# Side-chain replacements in a nanobody against a Bacteroidota zinc ribbon protein

A helical methionine, lying against the nanobody's CDR2 loop, marks this site on the putative zinc ribbon domain-containing protein from Bacteroidota. Other methionines, aromatic rings and scattered charges make up much of the surrounding surface. All structures and outcomes here are computed predictions, and none has been measured.

Target sequence, possibly a single domain: MEKFCQSCSMPLDSNEIRGTEKDGSKSNEYCIYCYKDGAFTSPNMSMKQMETIVKMQMEKRHIPANIITMAVEALPNLKRWKKNAL

Starting nanobody: DVQLVESGGGLVQAGGSLRLSCAASGFTVSDYNMYWGRQAPGKGREWVSGILPIGGSTAYASSVKGRFTISRDNAKNTLYLQMNNLKPEDTALYYCARIDVGASDYGSMYWGQGTQVTVSS

Co-folded model of the target and the binder:
């Protein structure tokens, strides 16, 4: 089981945050905000759009821009966004 | 229960050094985005450094870059801030934090009570 959502980096540290498969079972890889009923909630979203969302959530918490940049630069390593994983 | 306990603050002369510690319980430090922040008297909070879980990449605010170093010791489940060449403007309450990122504001934010650093001229 992954420790972080492989779409947005959200920690998967409770069953309520885990996404769902088509049979209703909990996802081992994705959070509920990204993945429901066996599919991504926004399947056509680009990695750049996800970076923008994560940046906005960190800005709401007044995190400095250089720290935000470091965190969003980790997103391309997640399974959803890895080009060579397919 | 998630707890963060800072220590190592004190009074130091300008140009001196201090090493701050943040002992974590209830989670594994190396698994999360971890940060040091500070709050000077009468001022807002300022984030000074962060460290990512995978790869251990670090970042610093421009005001402390080259002087401060964030690190962690996974065996002790502890985050550190090495502060060198301290200046009077570094005087603040220093705290560590775990800030969970993601596509929603659901993610948690945990922080300690802080440790006071006072730099005399």
């Amino acid at each position: 089981m992954e420790k972080f959502c492989q779409s947005c980096s959200m920690p998967l540290d409770s069953n309520e945050i885990r996404g769902t498969e088509k049979d209703g079972s909990k996802s081992n890889e994705y959070c509920i905000y990204c993945y429901k009923d066996g599919a991504f909630t926004s399947p056509n979203m680009s990695m750049k759009q996800m970076e923008t969302i994560v940046k906005m959530q960190m800005e709401k918490r007044h995190i400095p821009a250089n720290i935000i940049t470091m965190a969003v630069e980790a997103l391309p390593n997640l399974k959803r966004w890895k080009k060579n994983a397919l | 229960d998630v707890q963060l306990v800072e220590s190592g603050g004190g009074l130091v002369q300008a140009g001196g050094s201090l090493r701050l510690s943040c002992a974590a319980s209830g989670f594994t430090v190396s698994d999360y985005n971890m940060y040091w922040g500070r709050q000077a008297p009468g001022k807002g909070r300022e984030w000074v450094s962060g460290i990512l879980p995978i790869g251990g990449s670090t970042a610093y605010a421009s005001s402390v870059k080259g002087r401060f170093t964030i690190s962690r010791d996974n065996a002790k489940n502890t985050l550190y801030l090495q502060m060198n060449n301290l200046k009077p403007e570094d005087t603040a309450l220093y705290y560590c934090a775990r800030i969970d990122v993601g596509a929603s504001d659901y993610g948690s934010m945990y922080w300690g009570q802080g440790t006071q650093v006072t730099v005399s001229s």

Numbering is sequential along each chain and follows no antibody scheme. Replaced positions belong to the binder, and the residues they contact belong to the target. Each variant is made from and compared with the template, the best design so far.

1. The replacement is L to S at position 52 in CDR2, where leucine rests on target M70 and A71. The variant is a better predicted binder and becomes the template. Serine only grazes M70, while binder N33 gains contact with A71. A smaller side chain may let neighbouring residues settle against this helix.

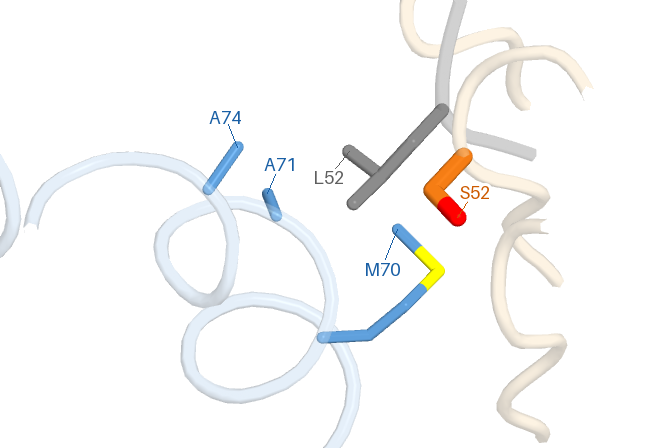
L to S at position 52 near target M70, A71 and A74, with the old side chain gray, the new one orange and target residues blue. Throughout, dashed lines are the polar contacts of just the one model drawn; the text goes by what most predictions agree on, which may be fewer bonds.

2. In CDR3, S to W at position 104 replaces a serine lying against target Y33. This is predicted to destabilize the complex. Tryptophan reaches M10 and C34 as well as Y33, but binder W47 and D105 lose hydrogen bonds to target R61 and Q57, respectively. The large ring may displace its surroundings.

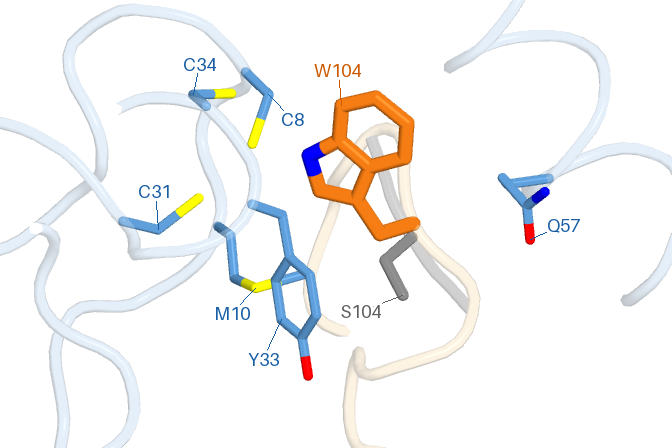
S to W at position 104, with target M10, Y33, C34 and Q57.

3. S to I at position 52 replaces the serine that grazes target M70. The variant is predicted to bind more weakly. Isoleucine contacts M70 and A74, but binder N33 leaves target A71 and binder W47 loses target R61 and I63. Bulk here seems to cost more than its hydrophobic contact returns.

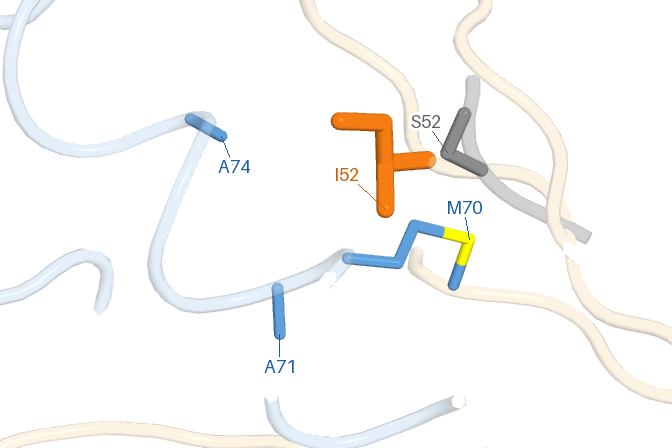
S to I at position 52, with target M70, A71 and A74.

4. Y to L at position 106 removes a CDR3 ring that lies on target I17 and Y33. Predicted to bind more tightly, this variant becomes the template. Leucine merely brushes M10 and I32, while binder A103 gains contact with Y33 and a backbone hydrogen bond to Q57. Removing the ring probably lets the loop sit better.

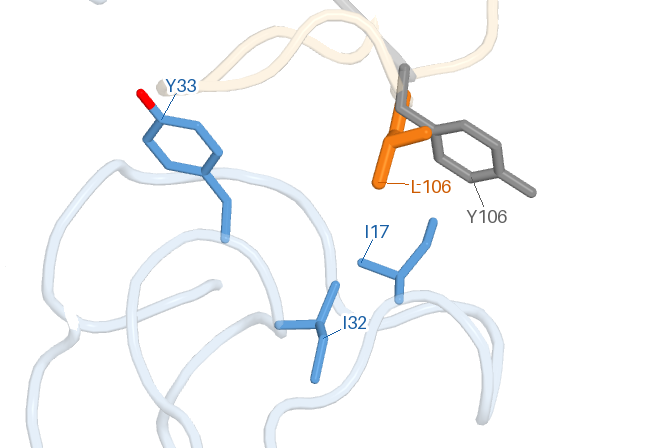
Y to L at position 106, with target I17, I32 and Y33.

5. This variant combines D to L at position 31, A to Y at 59, S to Y at 104 and G to E at 107. The old residues provide, respectively, a salt bridge to target K3, packing against I67 and M70, contact with Y33 and a backbone hydrogen bond to R61. It is a far poorer predicted binder. No reliable arrangement of the complex emerges, so contacts cannot explain the loss.

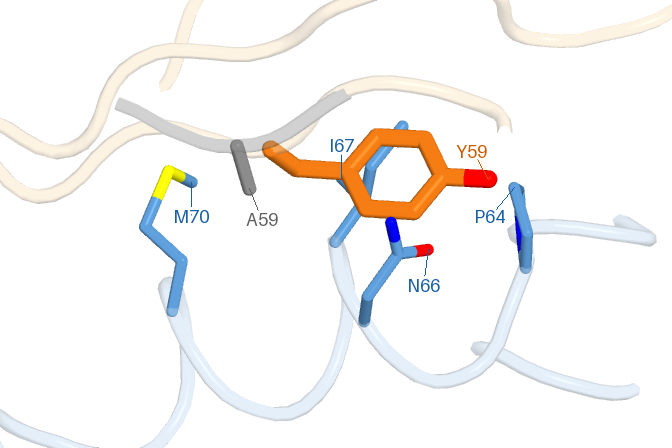
A to Y at position 59, overlaid on the template's pose, with target P64, N66, I67 and M70.

6. S to P at position 104 alters the serine beside target Y33. The replacement is predicted to be deleterious. Proline keeps that contact and makes a backbone hydrogen bond to Q57, but binder A103 loses both of these partners. The stiffer backbone may shift interactions along the loop at some cost in this template.

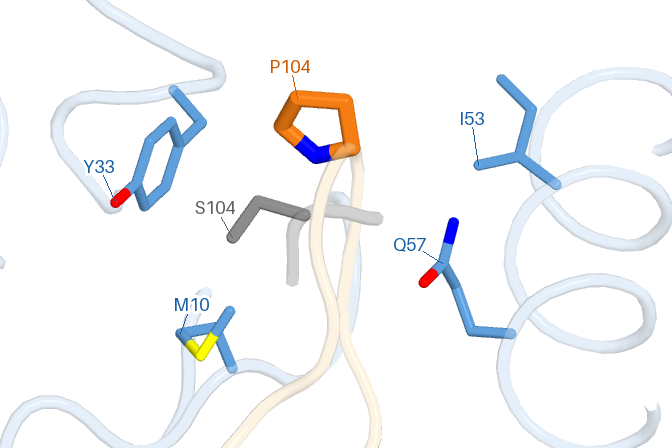
S to P at position 104, with target M10, Y33, I53 and Q57.

7. S to L at position 57 enlarges a CDR2 residue in faint contact with target M70 and E73. The variant is predicted to bind worse. Leucine lies against E73, and binder W47 and A103 lose their hydrogen bonds to the target. A branched hydrocarbon may fit awkwardly beside this glutamate.

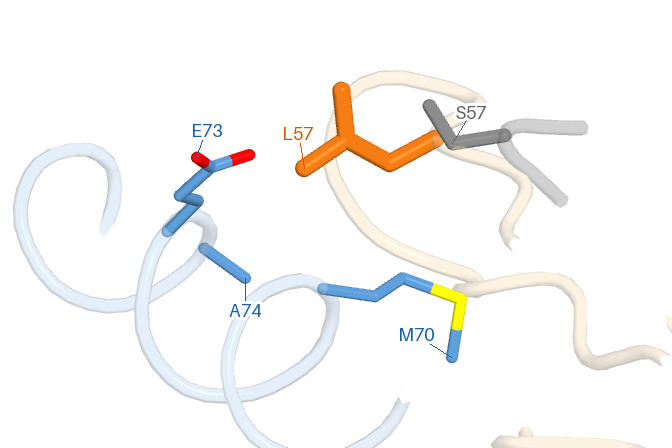
S to L at position 57, with target M70, E73 and A74.

8. S to W at position 52 replaces a serine now resting on target M70. This is predicted to destabilize the complex greatly. Tryptophan covers M70, A71 and A74, yet the hydrogen bonds from binder W47 and A103 disappear. As with leucine and isoleucine, the likely problem is limited room against the helix.

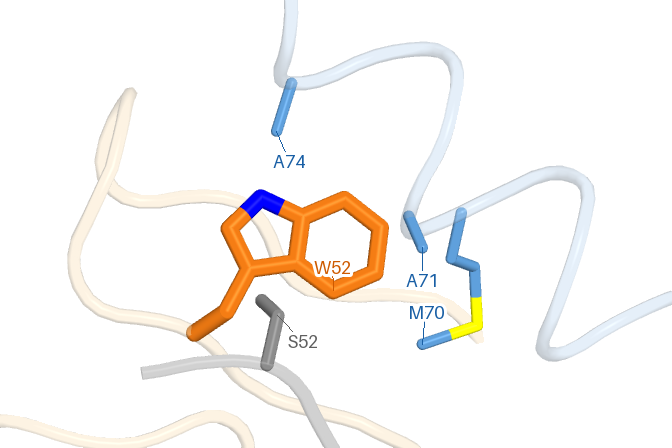
S to W at position 52, with target M70, A71 and A74.

9. In CDR1, D to N at position 31 neutralizes the aspartate paired with target K3. Weaker binding is predicted. Asparagine still touches K3 and hydrogen bonds to it, but the salt bridge is gone. Since the two side chains are similar in size, the charge probably matters.

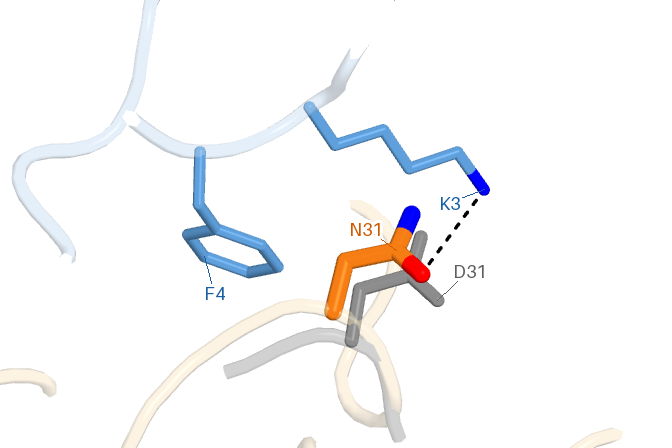
D to N at position 31, with target K3 and F4.

10. The replacements are D to Y at position 31, S to G at 52, A to G at 103 and S to R at 104. Beforehand, D31 pairs with target K3, S52 touches M70, A103 meets C8, Y33, M50 and Q57, and S104 touches Y33. Together they are predicted to be strongly deleterious. Tyrosine lies on K3 and F4 without a salt bridge, both glycines make only marginal contact, and arginine stays on Y33. Lost charge pairing and lost packing may both contribute.

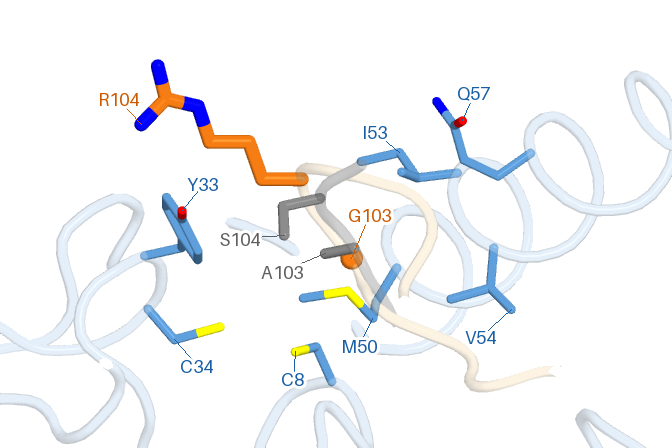
A to G at position 103 and S to R at 104, with target C8, Y33, M50 and Q57.

11. S to A at position 52 accompanies G to N at 55, A to I at 103 and L to V at 106. S52 and A103 start with the contacts just described, G55 has no steady partner, and L106 brushes target M10 and I32. The variant is predicted to bind far worse. Alanine keeps M70, asparagine remains free and valine meets Y33. Isoleucine adds C34 and I53 but lacks the backbone bond to Q57. Crowding at 103 is plausible, though no replacement is isolated.

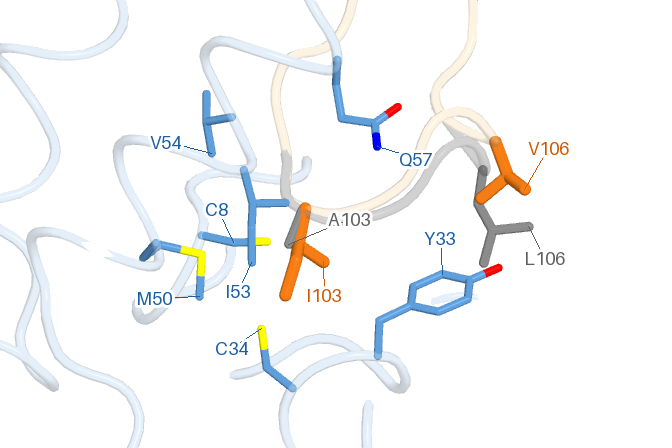
A to I at position 103 and L to V at 106, with target C8, Y33, C34, M50 and I53.

12. P to R at position 53 replaces a CDR2 proline with no lasting target contact. It is predicted to stabilize the complex and is carried forward. Arginine lies against target F4, and binder I54 gains target A74. The long side chain may suit the aromatic ring, and removing proline may also relax the loop.

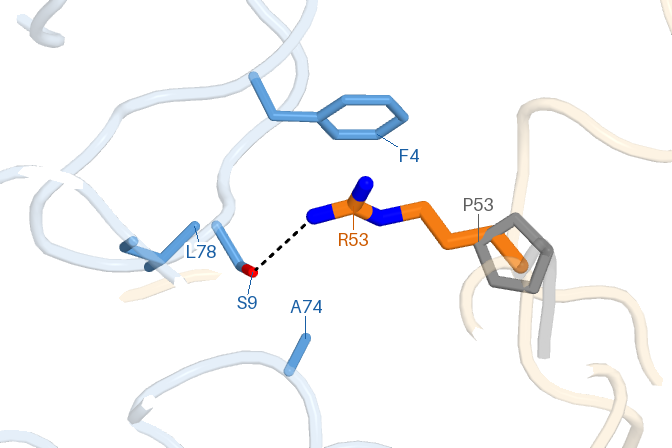
P to R at position 53, with target F4, S9, A74 and L78.

13. G to R at position 55 adds a charge where glycine has no steady partner. The replacement is predicted to be neutral, and the template is unchanged. Arginine forms a salt bridge with target E73, while binder D31 loses its packing against target K3. The new pairing may only offset the cost of desolvating and ordering the arginine.

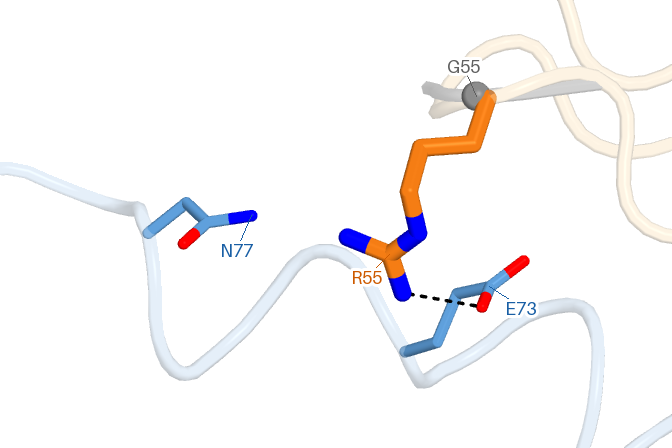
G to R at position 55, with target E73 and N77.

14. S to M at position 57 removes a hydroxyl that now hydrogen bonds to target E73. Predicted binding is about the same, so serine stays. Methionine rests against E73, apparently trading the bond for packing. Its flexible chain may fit more easily than leucine, although the templates differ.

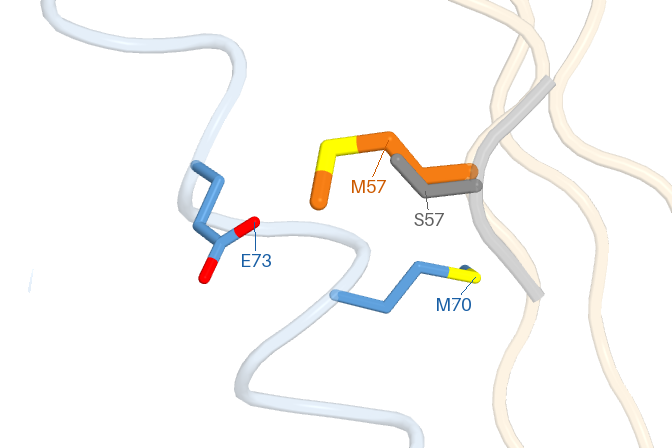
S to M at position 57, with target M70 and E73.

15. G to E at position 50 replaces a CDR2 glycine that skims target I67 and M70. The result is a much poorer predicted binder, with no dependable model of the complex. A larger, charged residue probably finds neither space nor a partner against this hydrophobic patch.

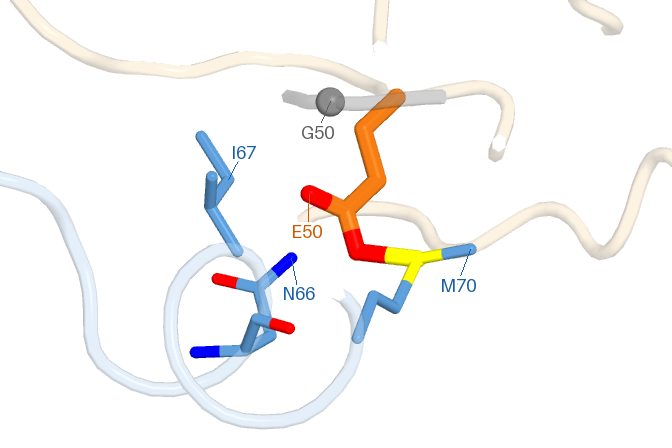
G to E at position 50, with target N66, I67 and M70.

16. This variant joins G to R at position 55, S to T at 57, V to I at 101 and S to P at 104. In the template, G55 is free, S57 bonds to target E73, V101 touches Q57 and M58, and S104 touches Y33. The set is predicted to be beneficial and gives the new template. Arginine forms a salt bridge with E73, threonine keeps the E73 bond and adds M70, and binder S52 also bonds to E73. Isoleucine spans S9, V54, M58 and A71, while proline holds Y33 and bonds through its backbone to Q57. Singly, R55 is neutral and P104 deleterious in earlier predictions, so the gain may come from T57, I101 or the combination.

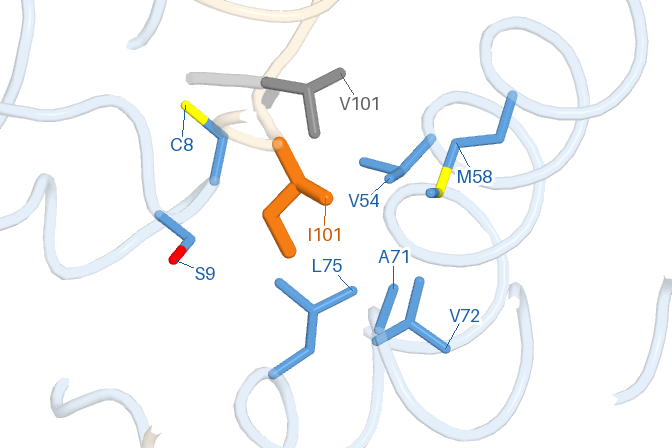
V to I at position 101, with target S9, V54, M58 and A71.

17. The replacements are S to H at position 52, I to A at 54, G to R at 102 and P to H at 104. Beforehand, S52 engages target M70 and E73, I54 touches A74, G102 skims C8, M10 and V54, and P104 holds Y33 and Q57. The variant is predicted to bind far more weakly. H52 covers M70, A71 and A74 but loses the E73 bond, and alanine has no steady contact. R102 and H104 both meet M10, with H104 losing the Q57 bond. Added bulk and lost hydrogen bonds probably share responsibility.

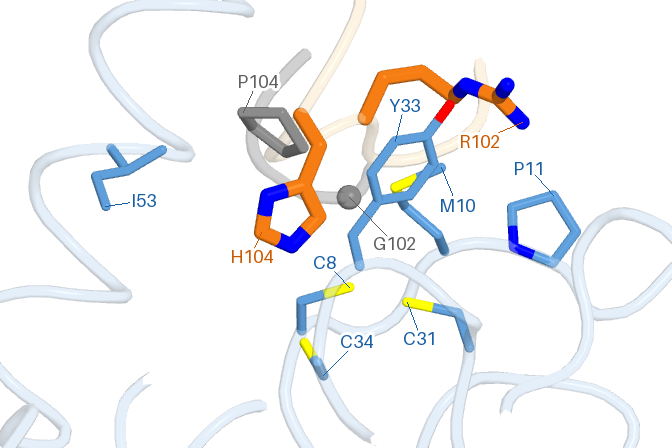
P to H at position 104 and G to R at 102, with target C8, M10, Y33 and C34.

The best design is variant 16, a far better predicted binder than the starting nanobody, with a confidently modelled interface. It carries the new residues S52, R53, R55, T57, I101, P104 and L106.

Final sequence: DVQLVESGGGLVQAGGSLRLSCAASGFTVSDYNMYWGRQAPGKGREWVSGISRIRGTTAYASSVKGRFTISRDNAKNTLYLQMNNLKPEDTALYYCARIDIGAPDLGSMYWGQGTQVTVSS

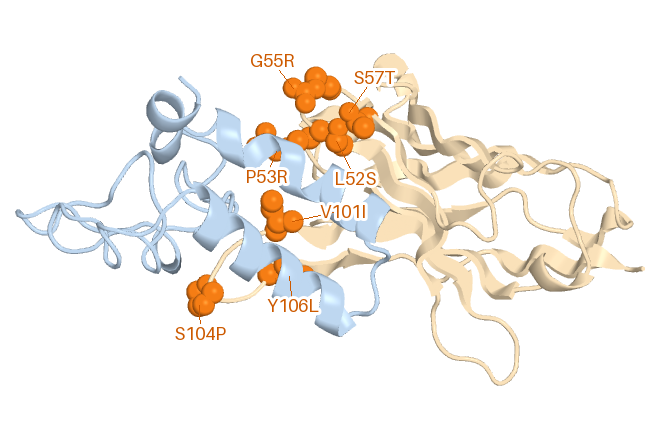
The final complex, with the target pale blue, the binder pale orange and side chains that differ from the start as orange spheres.

The predictions favor small binder residues against target I67 and M70: glycine at 50 and serine at 52, with alanine retained at 59. Beside this patch, target E73 takes hydroxyls from binder positions 52 and 57 and an arginine at 55, though that salt bridge alone brings no predicted gain. Aspartate is favored at 31 for target K3, and arginine at 53 for target F4. In the framework, binder W47 and Y60 hydrogen bond to target R61 and N66.

In CDR3, the favored design places an aliphatic residue at 101 against target V54 and M58, alanine at 103 against M50, aspartate at 105 against R61, and leucine rather than tyrosine at 106. Proline at 104 is supported only alongside its accompanying replacements. The predictions disfavor bulk at 52, large rings at 104, leucine at 57, glutamate at 50 and loss of the negative charge at 31, even where the new side chain touches more of the target.